Mutational analysis of a minibinder against a DUF6878 protein

The target was a DUF6878 domain-containing protein from Alphaproteobacteria, and the sequence used may represent a single domain.

Target sequence: MTQATDFYAQMLESQRPAAEQRVETRAALLSELRTLGATSIEVQYEGYGDSGNVEDVVVTPDAITLTEELRRRVEDFGWDFAYALSPGFENNEGGYGELTWSLEADKIDVSHSNRYIASATTEHEGL

Starting minibinder, 74 residues: SRKRWIVPPAGNKYVLTLEDGELTVEVNGEPVIEIELEDGEIDLDEVRELLEEEVEGIEEFVIDRVLKAARRLN

The predicted pose of the binder on its target:
């Protein structure tokens, strides 16, 4: 059955090494986004307490609207790309960052910040 | 829609999506759980039961993280 064959192919794709899948996803997204006339994508992400989120996807020029399906694929790609650079960043105090994808140059820049706790001591004596 | 993303040490990616009164849990892009909310609340017991049924070999600490993320969506 066509439906069963589609599920089998989908299962095999999900078992491939993530890095290989990202290369193919990147190429597909690039082609689709360029066809829409997009020149840049910005993906803003965060995480703490053992989970994270993609907070925003900004498309340039801003007149372009992504379908929900395409937006989800961009979010998934942006998260996966950034996570591979800083695995585990969502644990404890977490972190956040911004992935900027120049679609004309096909160049990705990631700016990532990890959070940590620090203490500053003040003493009051002889009160 | 509201989402939480979890990547346990084993490398599987869990994505929880709350949209239109429905919670969806995907594992590596594959939907494994779809639950309709009751009175705007996620039934955490149901989530646990379905995770144990649908995700072969899921470890308790992963279940705990998924439930923690689900609570943050409530």
């Amino acid at each position: 059955m066509t439906q069963a064959t589609d599920f089998y192919a989908q299962m095999l794709e999900s078992q491939r090494p993530a890095a290989e899948q990202r290369v193919e996803t990147r190429a597909a997204l690039l082609s689709e986004l360029r066809t829409l006339g997009a020149t840049s994508i910005e993906v803003q992400y965060e995480g703490y307490g053992d989970s994270g989120n993609v907070e925003d996807v900004v498309v340039t020029p801003d007149a372009i609207t992504l379908t929900e399906e395409l937006r989800r694929r961009v979010e998934d790609f942006g998260w996966d790309f950034a996570y591979a650079l800083s695995p585990g960043f969502e644990n404890n105090e977490g972190g956040y960052g911004e992935l900027t994808w120049s679609l004309e140059a096909d160049k990705i820049d990631v700016s990532h910040s990890n959070r940590y706790i620090a203490s500053a001591t003040t003493e009051h004596e002889g009160l | 829609s509201r989402k939480r993303w979890i990547v346990p040490p084993a490398g599987n990616k869990y994505v929880l999506t709350l949209e239109d009164g429905e919670l969806t849990v995907e594992v590596n892009g594959e939907p494994v759980i779809e639950i309709e909310l009751e009175d705007g609340e996620i039934d955490l017991d149901e989530v646990r039961e379905l995770l144990e049924e649908e995700v072969e070999g899921i470890e308790e600490f992963v279940i705990d993280r998924v439930l923690k993320a689900a609570r943050r969506l409530n």

The site centred on target residues Glu46 to Val54, a stretch of strand and loop containing Tyr48 and Asp50, together with a helix bearing Glu75, Asp76, Trp79, Asp80 and Tyr83. The starting binder laid its first strand against target Gly52 and brought its second helix up to the loop. All structures were predicted, and every effect came from comparing computed assessments of the interface, with nothing measured. Each candidate was made from, and compared with, the best design so far, termed the parent.

(1) The mutations p.Arg65Met + p.Lys68Ala altered the binder's second helix, where Arg65 lay against target Asp50 and Lys68 formed a salt bridge with Asp50 and a hydrogen bond to the Gly49 backbone. The candidate scored far below the parent. It could not be placed reliably, probably because the acidic loop had lost two positively charged partners.

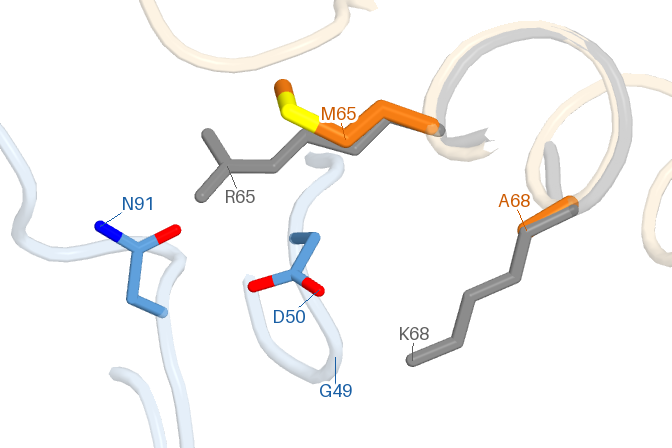
p.Arg65Met + p.Lys68Ala on the parent's pose, with old side chains gray, new ones orange, and target Gly49, Asp50 and Asn91 blue. Only one of the repeated predictions is pictured each time, with dashes for its possible hydrogen bonds; the text goes by what most predictions agree on, which may be fewer bonds.

(2) In p.Trp5Glu + p.Lys13Arg, the first strand lost a tryptophan that paired backbones with target Gly52 and touched Asn53, Val54, Glu75 and Trp79. The second lost a lysine salt-bridged to target Asp80. This pair fell far below the parent, with no dependable binding geometry. Glutamate beside an acidic surface seemed the likelier cause, although neither mutation was tested alone.

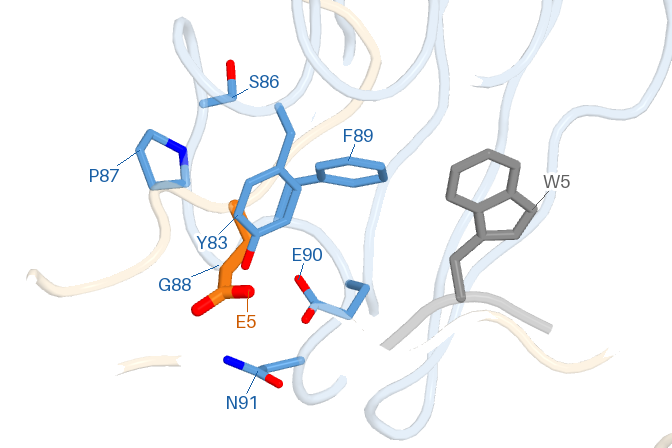
p.Trp5Glu on the parent's pose, with target Tyr83, Phe89 and Glu90.

(3) The second-strand mutation p.Glu19Ile replaced a residue with no stable target contact. It scored below the parent. Ile19 also made none, but the binder shifted: its Arg4 left target Glu46 for Glu75 and Arg72, its Lys3 lost Glu75, and its Arg2 paired with target Glu68. Why the shift occurred was unclear.

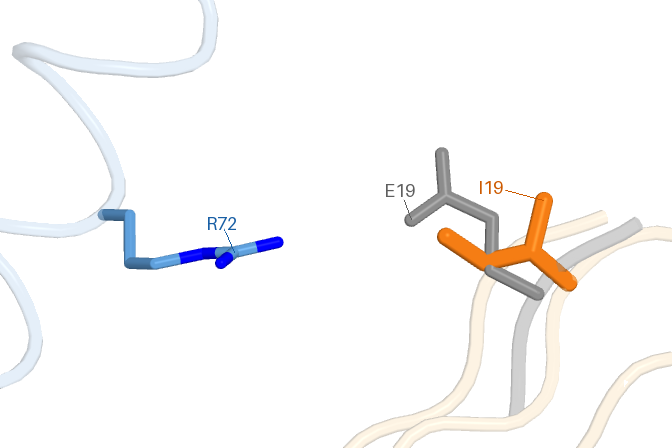
p.Glu19Ile, with target Arg72.

(4) In the third strand, p.Val25Ile enlarged another residue lacking a stable target contact. The candidate scored above the parent and was carried forward. Ile25 remained outside the interface, so its contacts did not explain the gain; the extra methylene may have improved packing within the binder.

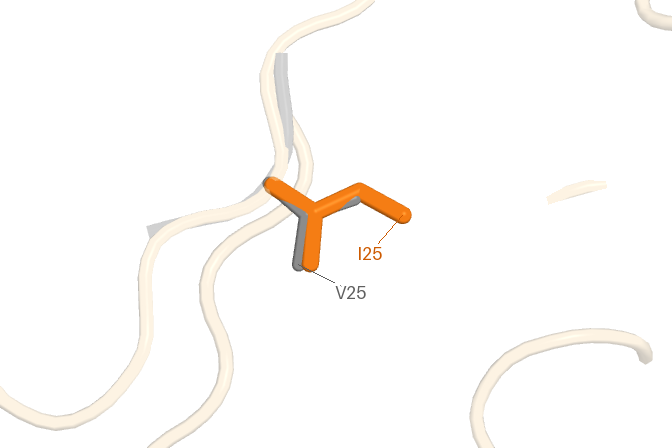
p.Val25Ile, with no target residue close enough to show.

(5) The mutation p.Arg4Tyr removed a first-strand arginine that formed a salt bridge with target Glu46 and hydrogen bonds to Ser51 and the backbones of Ser51 and Gly52. The result lay far below the parent, and no credible complex emerged. A neutral ring presumably could not replace the charge and multiple hydrogen-bond donors of a guanidinium group.

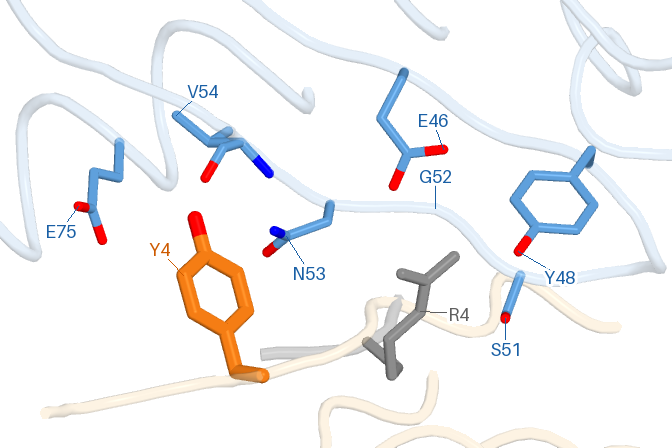
p.Arg4Tyr on the parent's pose, with target Glu46, Ser51 and Gly52.

(6) Neither residue changed by p.Glu36Pro + p.Leu50Ala, in the binder's fourth strand and first helix, consistently touched the target. The candidate scored far below the parent. The new residues also stayed clear, while binder Arg4 gained contact with target Arg72. Damage to the fold was plausible, since proline disrupts strand hydrogen bonding and alanine fills less space than leucine.

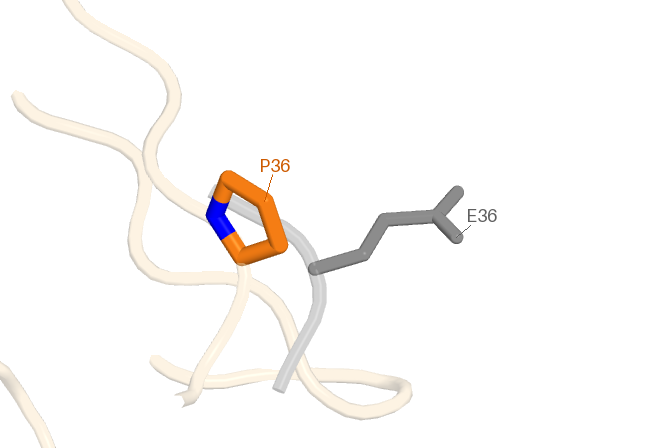
p.Glu36Pro, with no target residue within drawing range.

(7) With p.Lys3Ser + p.Trp5Ser, two first-strand side chains were shortened. Lys3 had formed salt bridges with target Glu75 and Asp76, and Trp5 had rested on target Gly52, Asn53, Val54 and Trp79. Scoring far below the parent, the candidate had no reliable pose, probably because charge pairing and nonpolar packing were removed together.

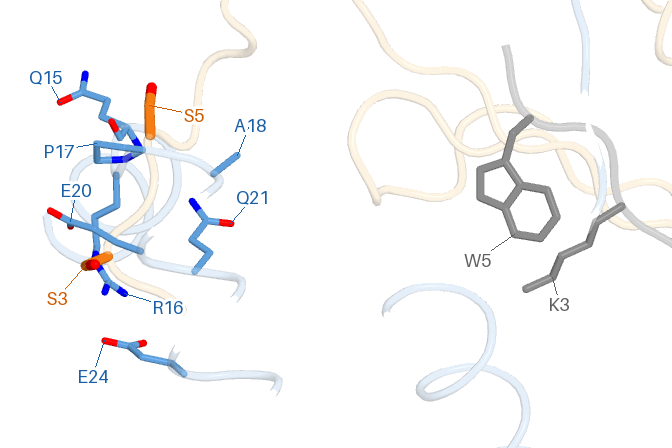
p.Lys3Ser + p.Trp5Ser on the parent's pose, with target Gln15, Arg16, Glu20 and Glu24.

(8) The pair p.Arg4Tyr + p.Trp5Tyr replaced the binder's partner for target Glu46 and the neighbouring ring that met target Val54 and Trp79. It scored below the parent. Tyr4 lay against target Ser51 and Asn53 without a salt bridge, while Tyr5 kept the Gly52 backbone pairing, touched Asn53 and Trp79, and hydrogen-bonded to Asp76. That new bond may explain why the loss was milder than with p.Arg4Tyr alone.

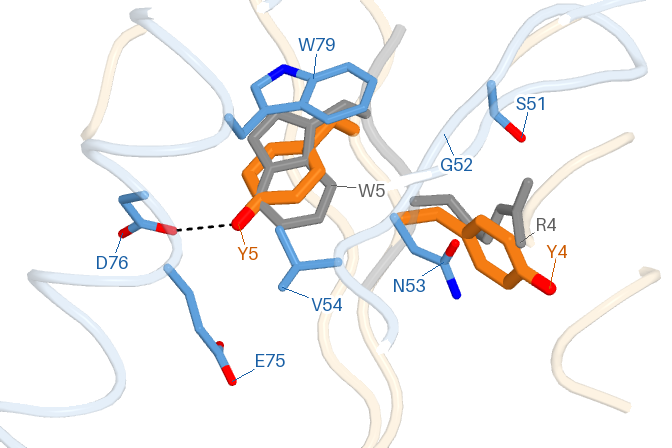
p.Arg4Tyr + p.Trp5Tyr, with target Ser51, Asn53, Asp76 and Trp79.

(9) The single mutation p.Arg65Leu changed the helical arginine lying against target Asp50. This candidate came out far below the parent and could not be positioned with confidence. Leucine offered bulk without charge, which suggested that attraction to the aspartate mattered more than simple contact.

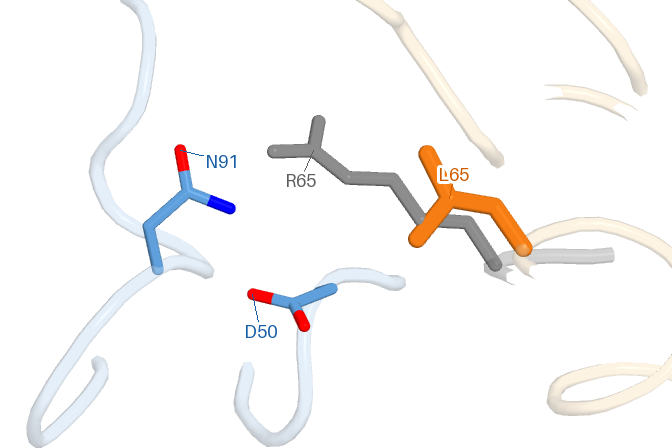
p.Arg65Leu, with target Asp50 and Asn91.

(10) In p.Lys3Ser + p.Asp64Arg, the lysine bridging target Glu75 and Asp76 was replaced along with a second-helix residue that had no regular target partner. The combination scored below the parent. Neither new residue engaged the target steadily, so positive charge added elsewhere apparently did not make up for the lost salt bridges.

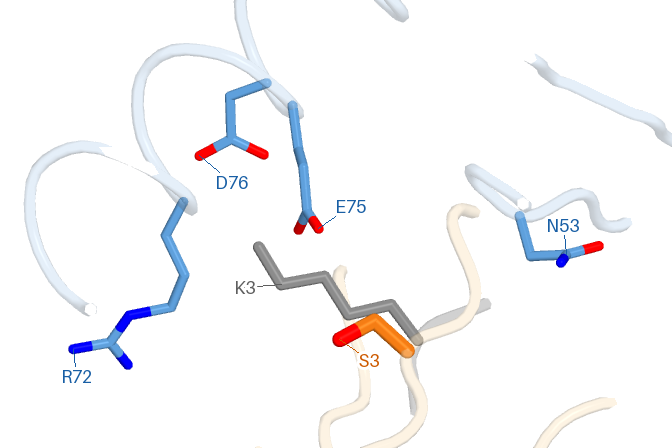
p.Lys3Ser, with target Asn53, Arg72, Glu75 and Asp76.

(11) Both binder partners of target Asp50 were exchanged in p.Arg65Pro + p.Lys68Asp; Lys68 had also touched target Gly49. The candidate ranked far below the parent, with no trustworthy pose. Proline probably distorted the helix and aspartate probably repelled Asp50, though their effects were not separated.

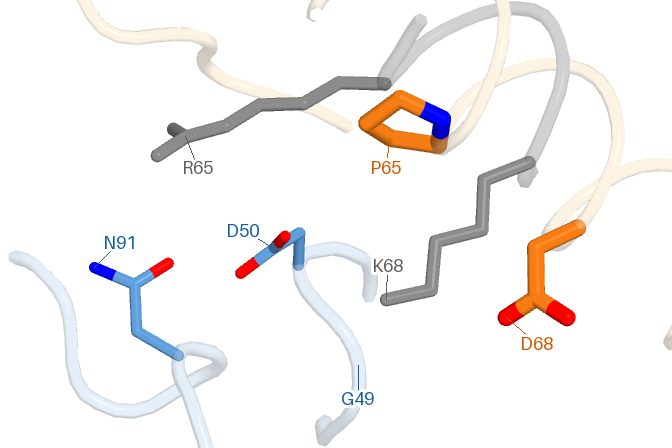
p.Arg65Pro + p.Lys68Asp, with target Gly49, Asp50 and Asn91.

(12) The mutation p.Arg72Leu affected the binder's second helix, where the arginine lay against target Tyr48 and hydrogen-bonded to Tyr48 and Ser51. It scored below the parent. Leu72 retained the Tyr48 packing but lost the hydrogen bonds, the likely source of the deficit. New contacts from binder Arg4 to target Tyr48 and Asn53, and from binder Trp5 to Asp76, evidently did not compensate.

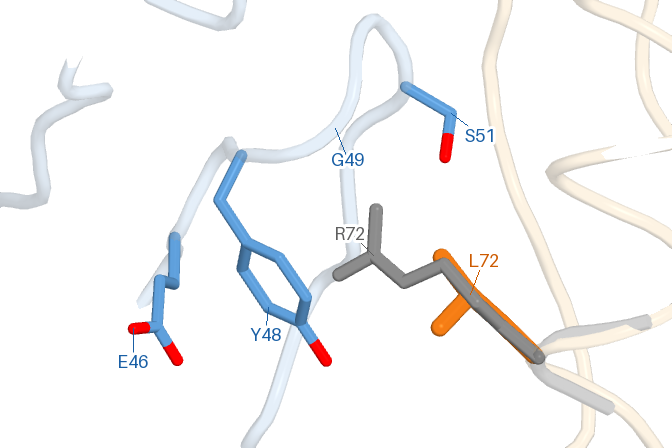
p.Arg72Leu, with target Glu46, Tyr48, Gly49 and Ser51.

(13) On the first strand, p.Val7Ile lengthened a side chain that rested on target Tyr83. The outcome was below the parent. Ile7 lost that contact and only grazed target Asp50 and Ser51, suggesting that even this small enlargement changed how the strand sat.

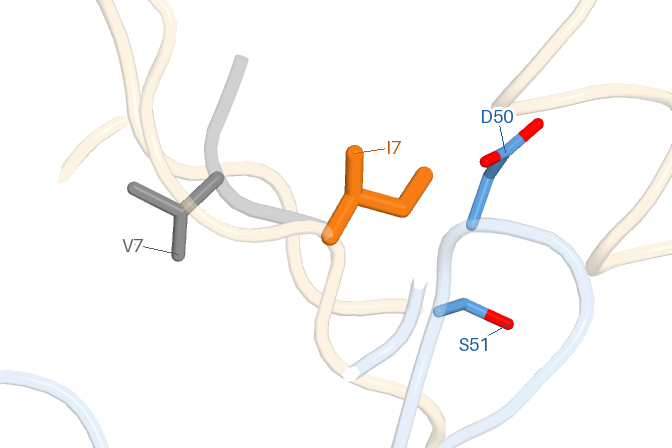
p.Val7Ile, with the parent overlaid on the new pose beside target Asp50 and Ser51.

(14) The mutation p.Arg65Glu reversed a binder charge adjoining target Asp50. The candidate scored far below the parent, and its placement was uncertain. Repulsion between carboxylates was likely, and together with the leucine result this pointed to a need for positive charge at position 65.

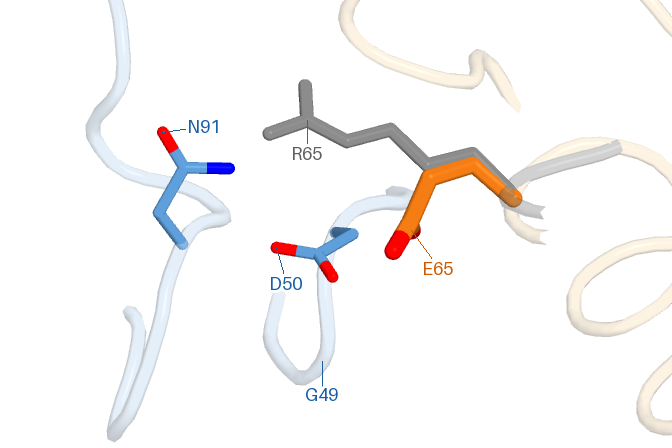
p.Arg65Glu on the parent's pose, with target Gly49, Asp50 and Asn91.

(15) In p.Arg4Gln + p.Lys68Glu, the binder residues salt-bridged to target Glu46 and Asp50, respectively, were changed together. This design finished far below the parent and lacked a convincing pose. Neutralising one charge and reversing the other probably removed anchors from both strand and helix.

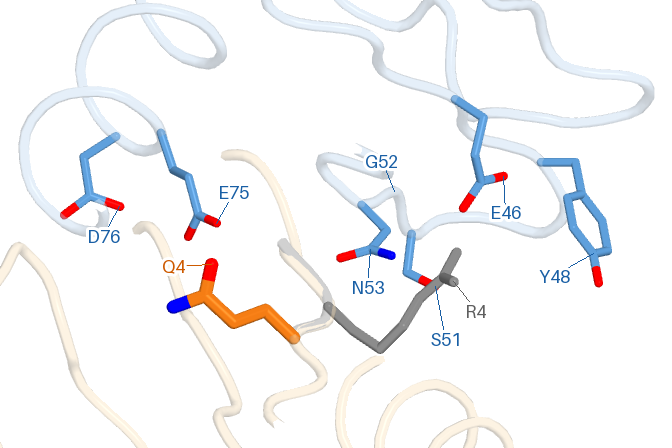
p.Arg4Gln on the parent's pose, with target Glu46, Ser51 and Gly52.

(16) The same partners of target Glu46 and Asp50 were replaced in p.Arg4Gln + p.Lys68Arg. The candidate scored far below the parent. Arg68 preserved the Asp50 salt bridge, whereas Gln4 held no lasting contact, making the loss of binder Arg4 the more plausible cause.

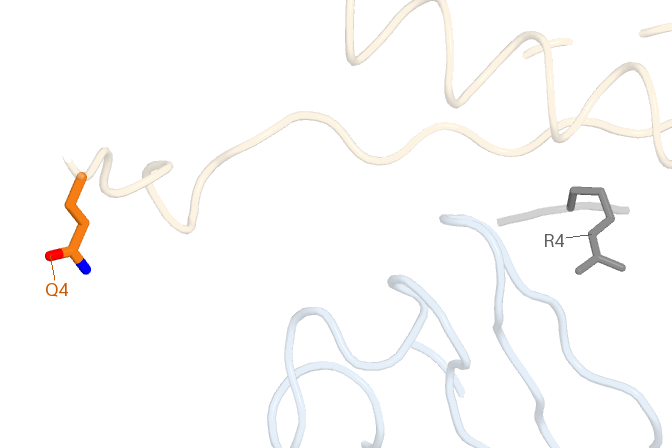
p.Arg4Gln, with the parent overlaid on the new pose and no target residue near enough to draw.

(17) The pair p.Glu19Ser + p.Arg72Tyr removed a binder glutamate that in this parent sat near the like-charged target Glu68, and the arginine bonded to target Tyr48 and Ser51. It fell far below the parent, with no well-defined complex. Any relief of repulsion was perhaps outweighed by tyrosine's inability to reproduce the arginine's hydrogen bonds.

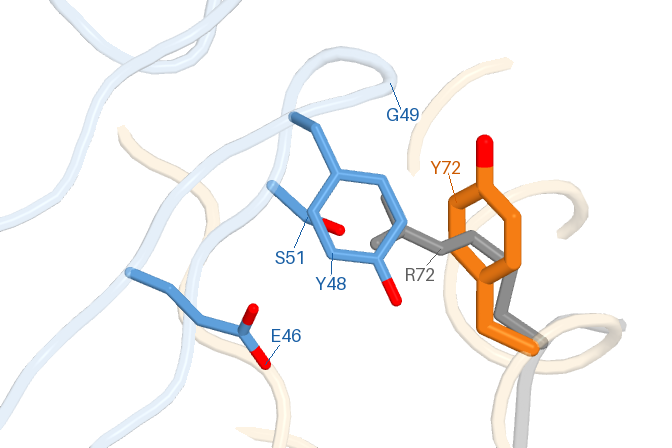
p.Arg72Tyr, with target Glu46, Tyr48, Gly49 and Ser51.

(18) In the first strand, p.Trp5Arg + p.Pro9Val replaced the tryptophan lying on target Gly52, Asn53, Val54 and Trp79, and a proline with no stable target contact. The candidate scored far above the parent and was retained. Arg5 formed a salt bridge with target Glu46 and hydrogen bonds to Ser51, formerly the role of binder Arg4, which now paired with Glu75 and Asp76. Binder Ile6 took over the Gly52 backbone pairing and packed against Asn53 and Trp79. The strand thus appeared to have slid by one residue, refilling the tryptophan's place. Val9 made no steady contact, but removing proline may have eased the shift, so neither mutation could be credited alone.

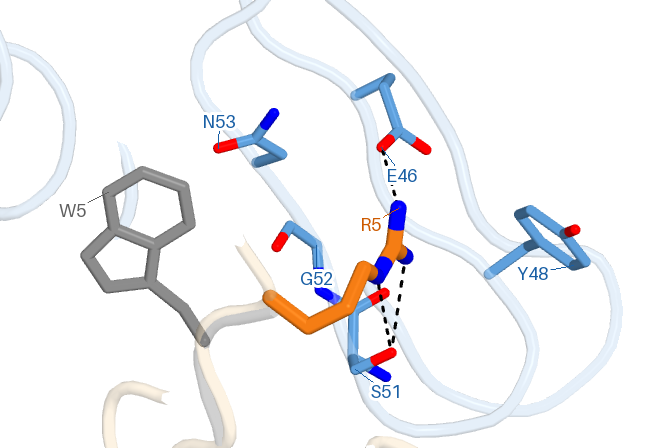
p.Trp5Arg, with the parent overlaid on the new pose beside target Glu46, Ser51 and Gly52.

The best design carried p.Trp5Arg + p.Pro9Val + p.Val25Ile. It scored far above the starting binder, and its interface was predicted with confidence.

Final sequence: SRKRRIVPVAGNKYVLTLEDGELTIEVNGEPVIEIELEDGEIDLDEVRELLEEEVEGIEEFVIDRVLKAARRLN

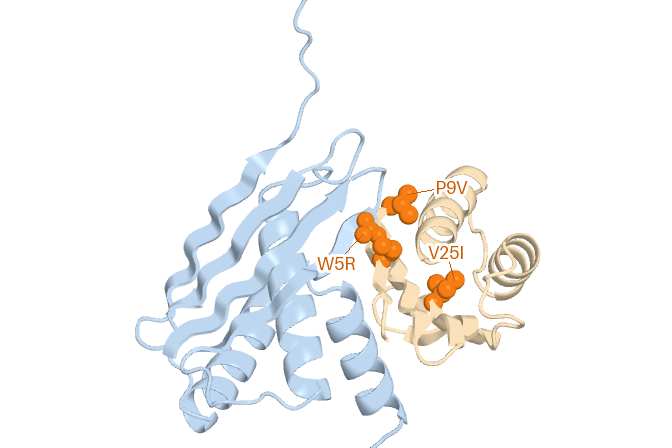
The final complex, with the target pale blue, the binder pale orange and side chains differing from the start as orange spheres.

Overall, the predictions favored a binder strand paired with the backbone of target Gly52 and surrounded by precisely placed positive charges. In the final register, this meant arginine at binder position 5 for target Glu46 and Ser51, a basic residue at 4 for Glu75 and Asp76, and a hydrophobic one at 6 for Trp79. Binder Pro8 met target Tyr83 and Glu90, and binder Lys13 paired with Asp80. On the binder's second helix, the predictions favored basic residues at 65 and 68 for target Asp50, and arginine at 72 for hydrogen bonds around Tyr48 and Ser51. They disfavored neutral or acidic replacements at the basic positions tested, and the loss of strand packing with no neighbour to supply it. Both candidates that introduced proline into a strand or helix also fared poorly, although each carried a second mutation.